Reading a mixed-charge, greasy epitope on acyl carrier protein: what an antibody Fv needs there

The problem here is one of mixed chemistry. The target is a gammaproteobacterial acyl carrier protein, the small protein that carries growing fatty acyl chains during lipid synthesis. The site combines a greasy patch with acidic and basic side chains set close together, so a binder must bury hydrophobic surface without leaving charges unanswered. The binder is an antibody Fv, made of a VH and a VL chain. Every structure and every binding outcome below was computed, not measured, so whether any of these designs really binds is unknown.

Target, acyl carrier protein: MSNVVRDFIVSLLEKKQAIPAVLDINDYRFMESGHIDSLAVMKFILQIEDKFDIEISDEDMLSQQFQTVGGLSAIVNEKIGLK
Starting Fv, VH then VL: VH: EVQLVESGGGLIQPGGSLRLSCAASGLTISKHKMSWVRQAPGKGLEWVSVIKSRGGTYYADSVKGRFTISRDNSKNTLYLQMNSLRAEDTAVYYCARSNIYIDSWGQGTLVTVSS VL: DIQMTQSPSSLSASVGDRVTITCQASQDVLKFLNWYQQKPGKAPKLLIYDATNLETGVPSRFSGSGSGTDFTFTISSLQPEDIATYYCQQSWGTPWTFGQGTRLEIK

Computed backbone of the complex, before any changes:
């Protein structure tokens, strides 16, 4: 099944810098790796919110799911499904 | 079941105004990105305008400044106010739920602009 | 604006034939590409979303493939009720844009 949410998130990350080779892209930790720092994270989130017409709350951003590409994708897909 | 029902189309002279309505059931309009898409007779589809759930709007260049998209959440109804109508605005106008792609279309309402 | 070009503009095929329609985007749209069917006198109907996903209730003879700029829509075995015009539409950029349409007729 196509997952345009994950593809979009990956495209934003790759615009900043290449993603290192990993066993599973869903496990990539975009803040811990330094790919997205605390200054850039709000722009990153705003781009996702705008693309999918959703809201990512402060509670979402503090969650363990937020830490990985796969987990963030799941948060976003859940928000889309609630619409 | 999602249903979108357009109304307000008709025959109008160039320079005139019409307001299209789209009554929705099976969805709450304010929670979705909603669009107007039009189709001139015998022609393809053109995305005309959109209102996002958070209120942002977009207009095709061909209608910018003349058309206004809006909604009335208490009536669960989407509107398209069309001013300064031109012959090239002649089309069937569809209301659409357009969050990520268009998953629901109304049946359309015909607007004919002719002298 | 992102231009969407469909090929062919029209075609005739026999019942049971495999039908292929292509759609090319003027820039990379990833998998943000959707296919709609419009029967004469009717509103469009979503068939395929996000390049490859079949909408609920759509027969399995319909499929989509591709990513980036080149996309394909396929009917594996054409049925009489498939007479329609088919449109691709990109949802990557604003404004959303449609291909010019492909009119499909049965011989």
């Amino acid at each position: 099944m196509s997952n345009v949410v994950r593809d979009f998130i990956v495209s934003l990350l790759e615009k900043k810098q290449a993603i290192p080779a990993v066993l599973d892209i869903n496990d990539y930790r975009f803040m811990e790796s330094g790919h997205i720092d605390s200054l850039a994270v709000m722009k990153f989130i705003l781009q996702i919110e705008d693309k999918f017409d959703i809201e990512i709350s402060d509670e979402d951003m503090l969650s363990q799911q937020f830490q990985t590409v796969g987990g963030l994708s799941a948060i976003v897909n859940e928000k889309i499904g609630l619409k | 079941e999602v249903q979108l029902v357009e109304s307000g189309g008709g025959l109008i002279q160039p320079g005139g105004s019409l307001r299209l309505s789209c009554a929705a059931s099976g969805l709450t309009i304010s929670k979705h990105k909603m669009s107007w898409v039009r189709q001139a007779p015998g022609k393809g589809l053109e995305w005309v305008s959109v209102i996002k759930s958070r209120g942002g709007t977009y207009y095709a260049d061909s209608v910018k400044g003349r058309f206004t998209i809006s909604r009335d959440n208490s009536k669960n109804t989407l509107y398209l106010q069309m001013n300064s109508l031109r012959a090239e605005d002649t089309a069937v106008y569809y209301c659409a739920r357009s969050n990520i792609y268009i998953d629901s279309w109304g049946q359309g309402t015909l607007v004919t602009v002719s002298s | 604006d992102i231009q969407m070009t469909q090929s062919p503009s029209s075609l005739s095929a026999s019942v049971g034939d495999r039908v292929t329609i292509t759609c090319q985007a003027s820039q990379d749209v990833l998998k943000f590409l959707n296919w709609y069917q419009q029967k004469p006198g009717k509103a469009p109907k979503l068939l395929i979303y996000d390049a490859t996903n079949l909408e609920t209730g759509v027969p399995s003879r319909f499929s989509g493939s591709g990513s980036g700029t080149d996309f394909t829509f396929t009917i594996s075995s054409l049925q009489p009720e498939d007479i329609a015009t088919y449109y691709c539409q990109q949802s990557w950029g604003t404004p959303w844009t449609f291909g010019q349409g492909t009119r499909l007729e049965i011989k």

Numbering is sequential along each chain. On the target, Val4, Phe8, Phe52 and Ile80 supply the grease, Asp7, Asp50, Asp53 and Glu55 the negative charge, and Lys15, Lys51 and Lys83 the positive charge. In the starting model, VH faced mainly Asp50, Asp53 and Lys83, while VL covered Val4, Phe8 and Lys51. Each trial altered the working design, meaning the best one so far.

1. The first trial made the replacement VH p.Lys52Asn in CDR-H2. In our computational screen, it was predicted to weaken binding by a large margin, so the starting Fv remained the working design. Lys52 had formed a salt bridge with the target's Asp50 and packed against its Asp53. With Asn there, the model no longer settled on a dependable placement. Asn carries no charge, so losing the match to the acidic pair is a likely reason.

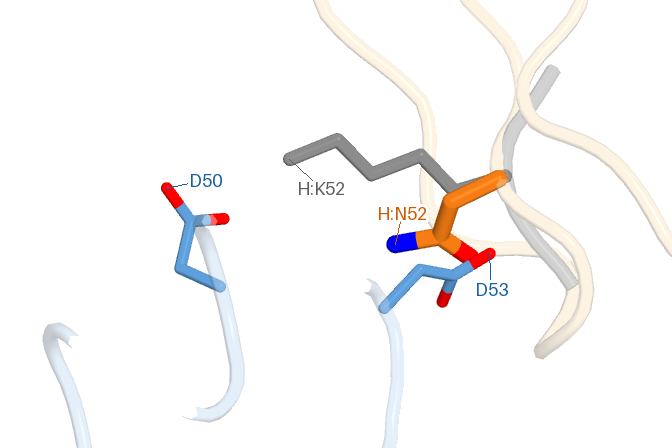
VH p.Lys52Asn near the target's Asp50 and Asp53, with the old side chain in gray, the new one in orange and the target's residues in blue. The close-ups each come from a single predicted structure, whose polar contacts are dashed; the discussion ignores those that don't recur across predictions.

2. This trial paired VH p.Arg54Thr in CDR-H2 with VL p.Phe32Leu in CDR-L1. Relative to the working design, the pair was predicted to bind much worse, and it was dropped. Arg54 had used its side chain to hydrogen-bond the backbone of the target's Ile54, and Phe32 had packed on Val4, Phe8, Lys51 and Phe52. Neither replacement gave a reliable set of contacts. Both are smaller than what they replaced, which may have cost reach and buried surface, but the trial cannot divide the blame.

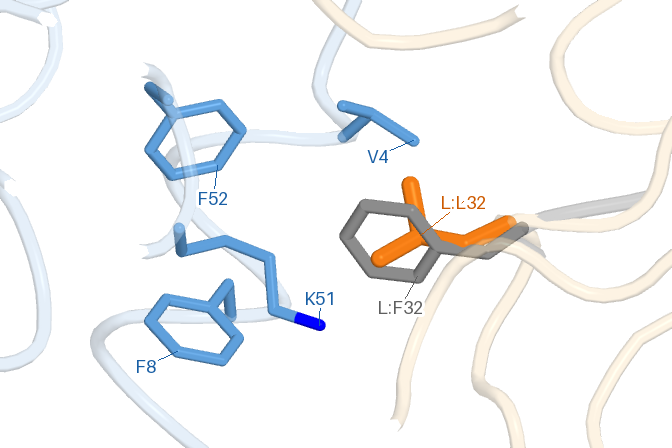
VL p.Phe32Leu beside the target's Val4, Phe8, Lys51 and Phe52.

3. Here VH p.His32Asp in CDR-H1 was combined with VH p.Lys52Tyr in CDR-H2. Seemingly, the double variant's predicted affinity for the target, compared with that of the working design, is far lower; the starting Fv stayed in place. His32 had packed on the target's Lys83, and Lys52 had held its salt bridge with Asp50. The model gave no trustworthy new arrangement. Tyr, like Asn before it, cannot replace the positive charge at position 52, though Asp32 may have contributed to the loss.

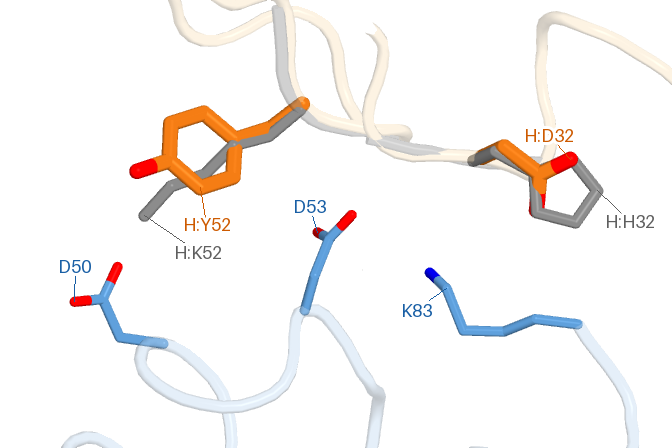
VH p.Lys52Tyr and VH p.His32Asp, laid onto the earlier design's pose, with the target's Asp50, Asp53 and Lys83.

4. The next pair was VH p.Asn99Gln in CDR-H3 and VL p.Thr94Glu in CDR-L3. Together they are expected to raise affinity for the target, and both were carried forward. Asn99 had packed on the target's Lys83, and Gln99 did the same. VL position 94 had no steady contact with the target before or after. The listed contacts therefore don't explain the gain, and neither replacement can claim it alone.

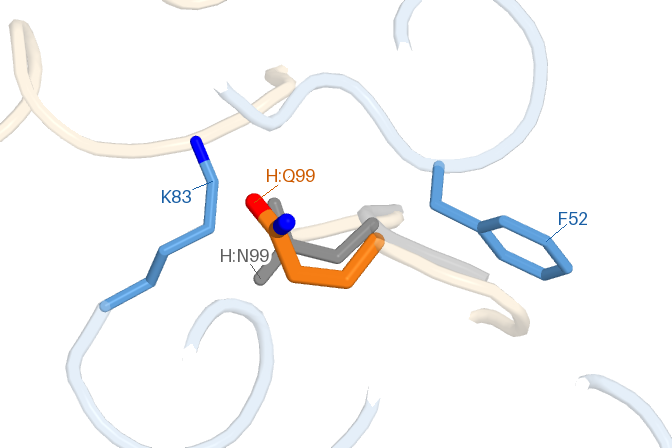
VH p.Asn99Gln near the target's Phe52 and Lys83.

5. This trial tested VH p.Ile100Leu in CDR-H3. In our computational screen, it was predicted to leave binding about unchanged, so the working design kept Ile100. Both side chains packed on the target's Phe52 and Ile80. Leu and Ile are equally greasy and alike in size, which probably explains why the swap mattered so little.

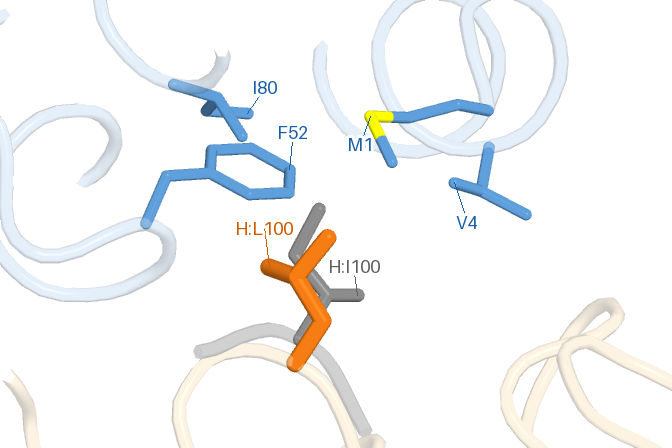
VH p.Ile100Leu among the target's Met1, Val4, Phe52 and Ile80.

6. VH p.Ser53Asn in CDR-H2 was tried with VL p.Lys31Met in CDR-L1. Relative to the working design, the pair was predicted to bind worse, and it was set aside. Ser53 had hydrogen-bonded the target's Asp53 through both backbone and side chain, and its side chain also reached Lys83. Asn53 kept only the backbone bond. VL position 31 had loose contact with Ser2, Val4 and Asp7 either way. Elsewhere, VH lost Lys31's backbone bond to Lys83, Lys52's salt bridge with Asp50 and Gln99's packing on Lys83. The bulkier Asn may have disturbed this polar cluster, but the trial doesn't isolate it.

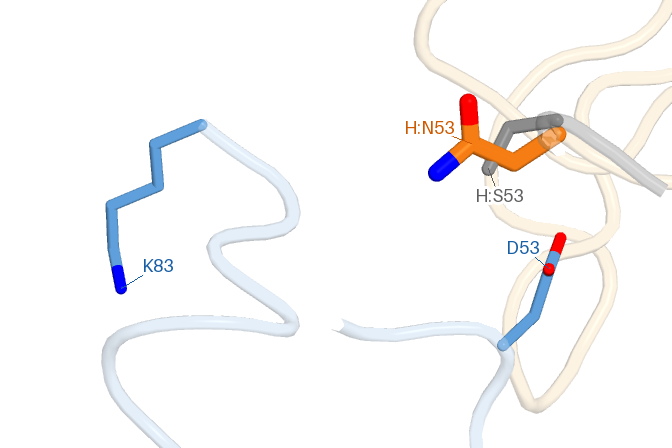
VH p.Ser53Asn near the target's Asp53 and Lys83.

7. The single replacement here was VL p.Ser91Gln in CDR-L3. Seemingly, this variant's predicted affinity for the target, compared with that of the working design, is much lower, and Ser91 was retained. Its backbone had hydrogen-bonded the target's Lys51. With Gln91, the model lost any well-defined placement. A backbone bond does not depend directly on the side chain, so Gln's greater size is a plausible culprit.

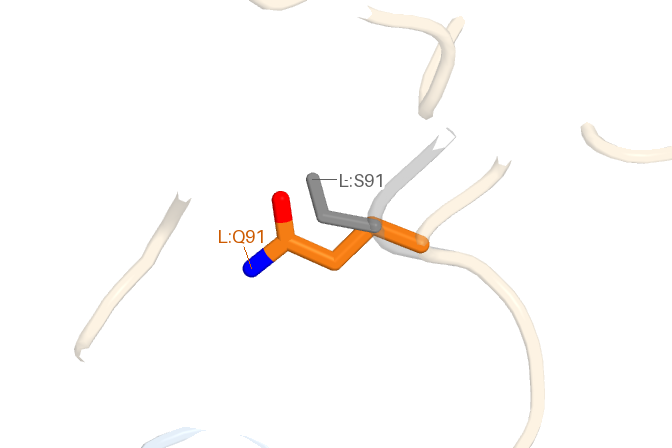
VL p.Ser91Gln, with no target residue close enough to be drawn.

8. This trial joined VL p.Leu30Ile in CDR-L1 to VL p.Ser91Asp in CDR-L3. The pair is expected to lower affinity for the target, and the working design did not change. Asp91 kept the backbone bond to the target's Lys51 and added a salt bridge to it, while position 30 moved its packing from Asp7 to Ser11. Against that, VH Arg54 lost its salt bridge with the target's Glu49 and its bond to the backbone of Ile54, and VL Phe32 exchanged Val4 for Asp7. The new charge pair seems not to have repaid those losses, though the two replacements cannot be separated.

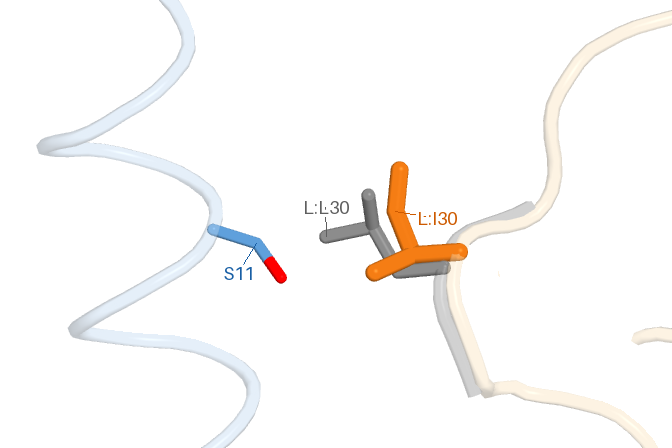
VL p.Leu30Ile near the target's Ser11, with the old binder laid onto the new pose.

9. VH p.Ile100Trp in CDR-H3 was made together with VL p.Asn53Ser in CDR-L2. In our computational screen, the pair was predicted to weaken binding severely, so neither was kept. Trp100 still packed on the target's Phe52 and Ile80 and added Val4. Asn53 had only grazed Ser2, and Ser53 had no steady contact. Meanwhile VH Ser53 lost its bond to the target's Lys83, and VH Gln99 no longer packed there. Trp is much larger than Ile and may have pushed these neighbors aside, but the pairing leaves that open.

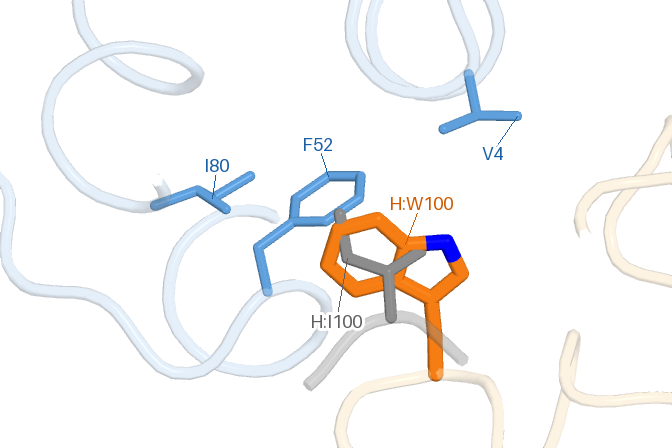
VH p.Ile100Trp against the target's Val4, Phe52 and Ile80.

10. VL p.Gly93Phe in CDR-L3 came next. Relative to the working design, it was predicted to bind worse, and Gly93 stayed. Both residues made only marginal contact with the target's Lys51. The contacts don't explain the drop; all they show is that a large aromatic side chain found no useful new partner here.

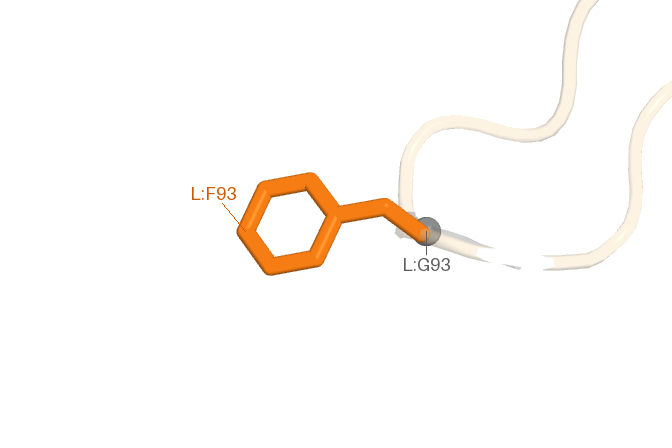
VL p.Gly93Phe, with no target residue close enough to be drawn.

11. One CDR-H3 position and one CDR-L3 position changed together: VH p.Gln99Glu and VL p.Trp92His. Seemingly, the double variant's predicted affinity for the target, compared with that of the working design, is lower, and it was not adopted. Glu99 exchanged packing on the target's Lys83 for a salt bridge, but also sat close to Asp53. His92 kept Trp92's packing on Phe8 and its backbone bond to Lys51. VH Lys31 and Ser53 both lost their bonds to Lys83. Repulsion between Glu99 and Asp53 may have offset the new salt bridge, though His92 could share responsibility.

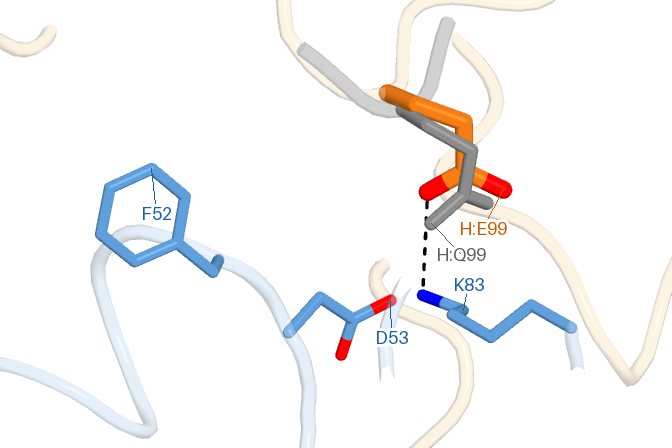
VH p.Gln99Glu near the target's Phe52, Asp53 and Lys83.

12. VL p.Phe32Leu returned, this time with VL p.Thr52Val in CDR-L2. The pair is expected to lower affinity for the target substantially, so Phe32 and Thr52 remained. Phe32 had packed on Val4, Phe8, Lys51 and Phe52 of the target; Leu32 held only Val4. Thr52 had merely brushed Ser2, and Val52 lost even that. Leu's smaller, non-aromatic side chain probably covers the greasy patch less well, although Val52 was present too.

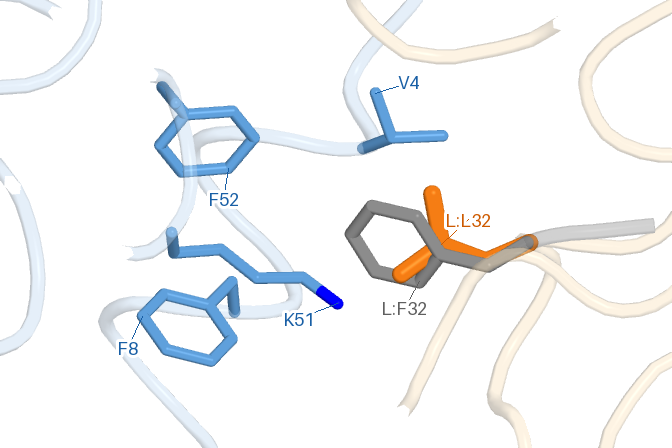
VL p.Phe32Leu beside the target's Val4, Phe8, Lys51 and Phe52.

13. This trial made one replacement, VL p.Trp92Tyr in CDR-L3. In our computational screen, it was predicted to strengthen binding, and Tyr92 joined the working design. Like Trp92, it packed on the target's Phe8 and kept the backbone bond to Lys51; it also gained a hydrogen bond to Lys15. VL Leu30 added packing on Ser11, while VH Arg54 lost its bond to the backbone of Ile54. Tyr probably suits this spot because it pairs an aromatic ring with a polar hydroxyl.

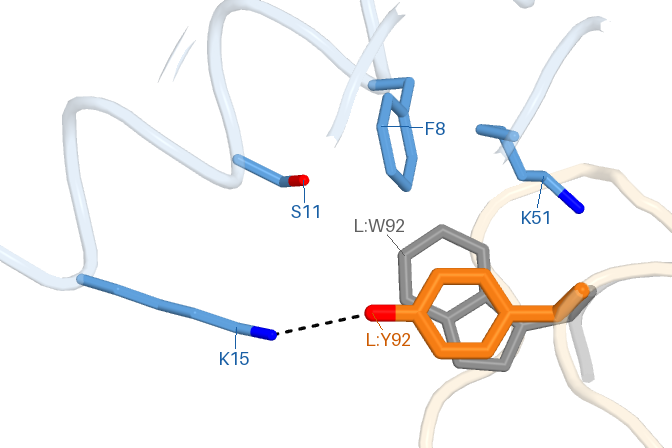
VL p.Trp92Tyr near the target's Phe8, Ser11, Lys15 and Lys51.

14. VL p.Phe32Arg in CDR-L1 was combined with VL p.Ser91Gly in CDR-L3. Relative to the working design, the pair was predicted to bind far worse, and it was rejected. Phe32 had again covered Val4, Phe8, Lys51 and Phe52 on the target, and Ser91's backbone had bonded to Lys51. The model offered no dependable contacts for the variant. Arg puts a positive charge where a greasy ring had been, close to the target's own Lys51, a probable handicap; the part played by Gly91 is unresolved.

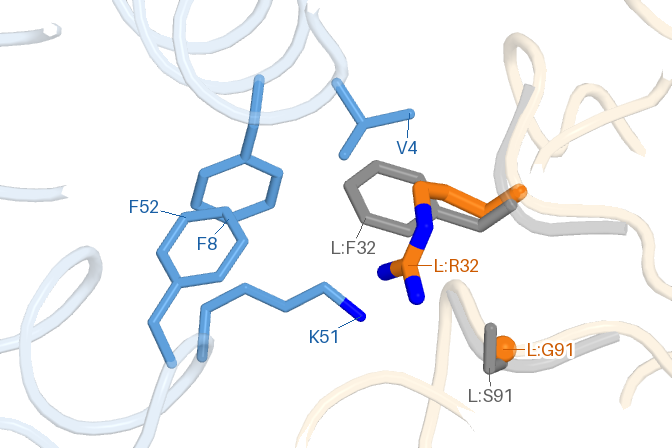
VL p.Phe32Arg and VL p.Ser91Gly, laid onto the earlier design's pose, with the target's Val4, Phe8, Lys51 and Phe52.

15. VL p.Asn53Ser in CDR-L2 was now tested by itself. Seemingly, this variant's predicted affinity for the target, compared with that of the working design, is about the same, and Asn53 was kept. Asn53 had touched Met1 and Ser2 only lightly, and Ser53 made no steady contact, so there was probably little to lose. This also makes Trp100 the likelier source of the earlier predicted loss when the two were paired, although VL position 92 had changed in between.

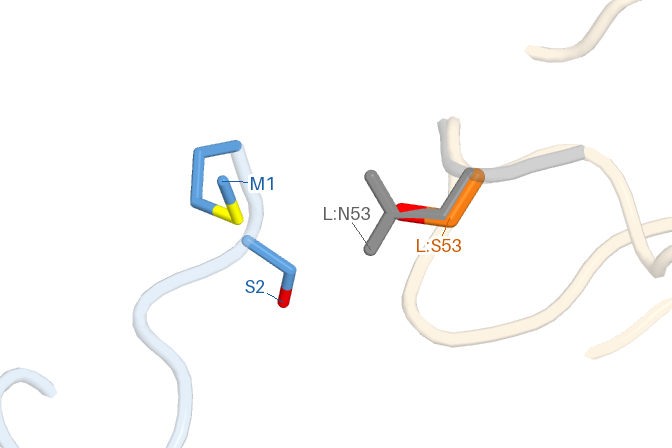
VL p.Asn53Ser near the target's Met1 and Ser2.

The overall best was therefore the starting Fv carrying VH p.Asn99Gln, VL p.Thr94Glu and VL p.Trp92Tyr. It was predicted to bind far better than the start.

Final Fv, VH then VL: VH: EVQLVESGGGLIQPGGSLRLSCAASGLTISKHKMSWVRQAPGKGLEWVSVIKSRGGTYYADSVKGRFTISRDNSKNTLYLQMNSLRAEDTAVYYCARSQIYIDSWGQGTLVTVSS VL: DIQMTQSPSSLSASVGDRVTITCQASQDVLKFLNWYQQKPGKAPKLLIYDATNLETGVPSRFSGSGSGTDFTFTISSLQPEDIATYYCQQSYGEPWTFGQGTRLEIK

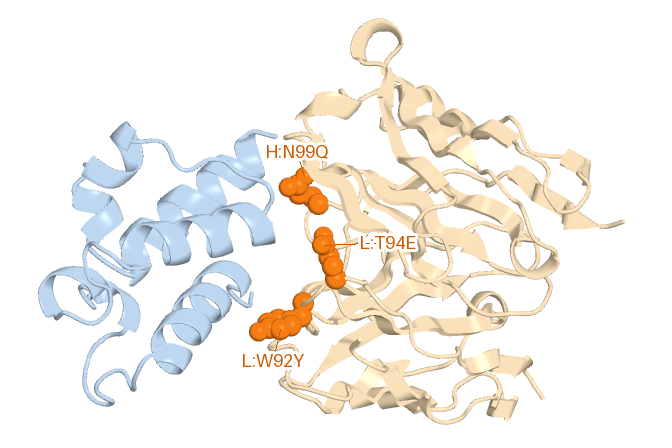
The whole final complex, with the target in pale blue, the binder in pale orange and the side chains that differ from the start as orange spheres.

What does this target want from a binder? The predictions favor a positive side chain at VH 52, where Lys answers the target's Asp50; the neutral Asn alone was predicted to be far weaker, and Tyr also fared badly, though with a partner. They favor a medium-sized greasy residue at VH 100, where Ile and Leu looked equivalent against Phe52 and Ile80, and Trp looked risky. At VL 92 they favor Tyr, which keeps the aromatic contact with Phe8 and adds a polar one to Lys15.

Other lessons are less certain. Phe at VL 32 appears to anchor the greasy patch, since Leu and Arg both accompanied large predicted losses, but always beside another replacement. Gln at VH 99 is favored near Lys83, though its gain came with VL Glu94; Glu99 brought a negative charge close to Asp53 and was tested only alongside His92. Ser at VH 53 is worth keeping for its bonds to Asp53 and Lys83, again with a paired trial as the evidence.

In CDR-L3, the predictions favor keeping Ser91 and Gly93: Gln91 and Phe93 were each predicted to hurt on their own. VL 53 looks tolerant. Overall, the predictions favor matching the acids with Lys, covering the grease with a well-sized ring or aliphatic chain, and avoiding extra bulk or unmatched charge.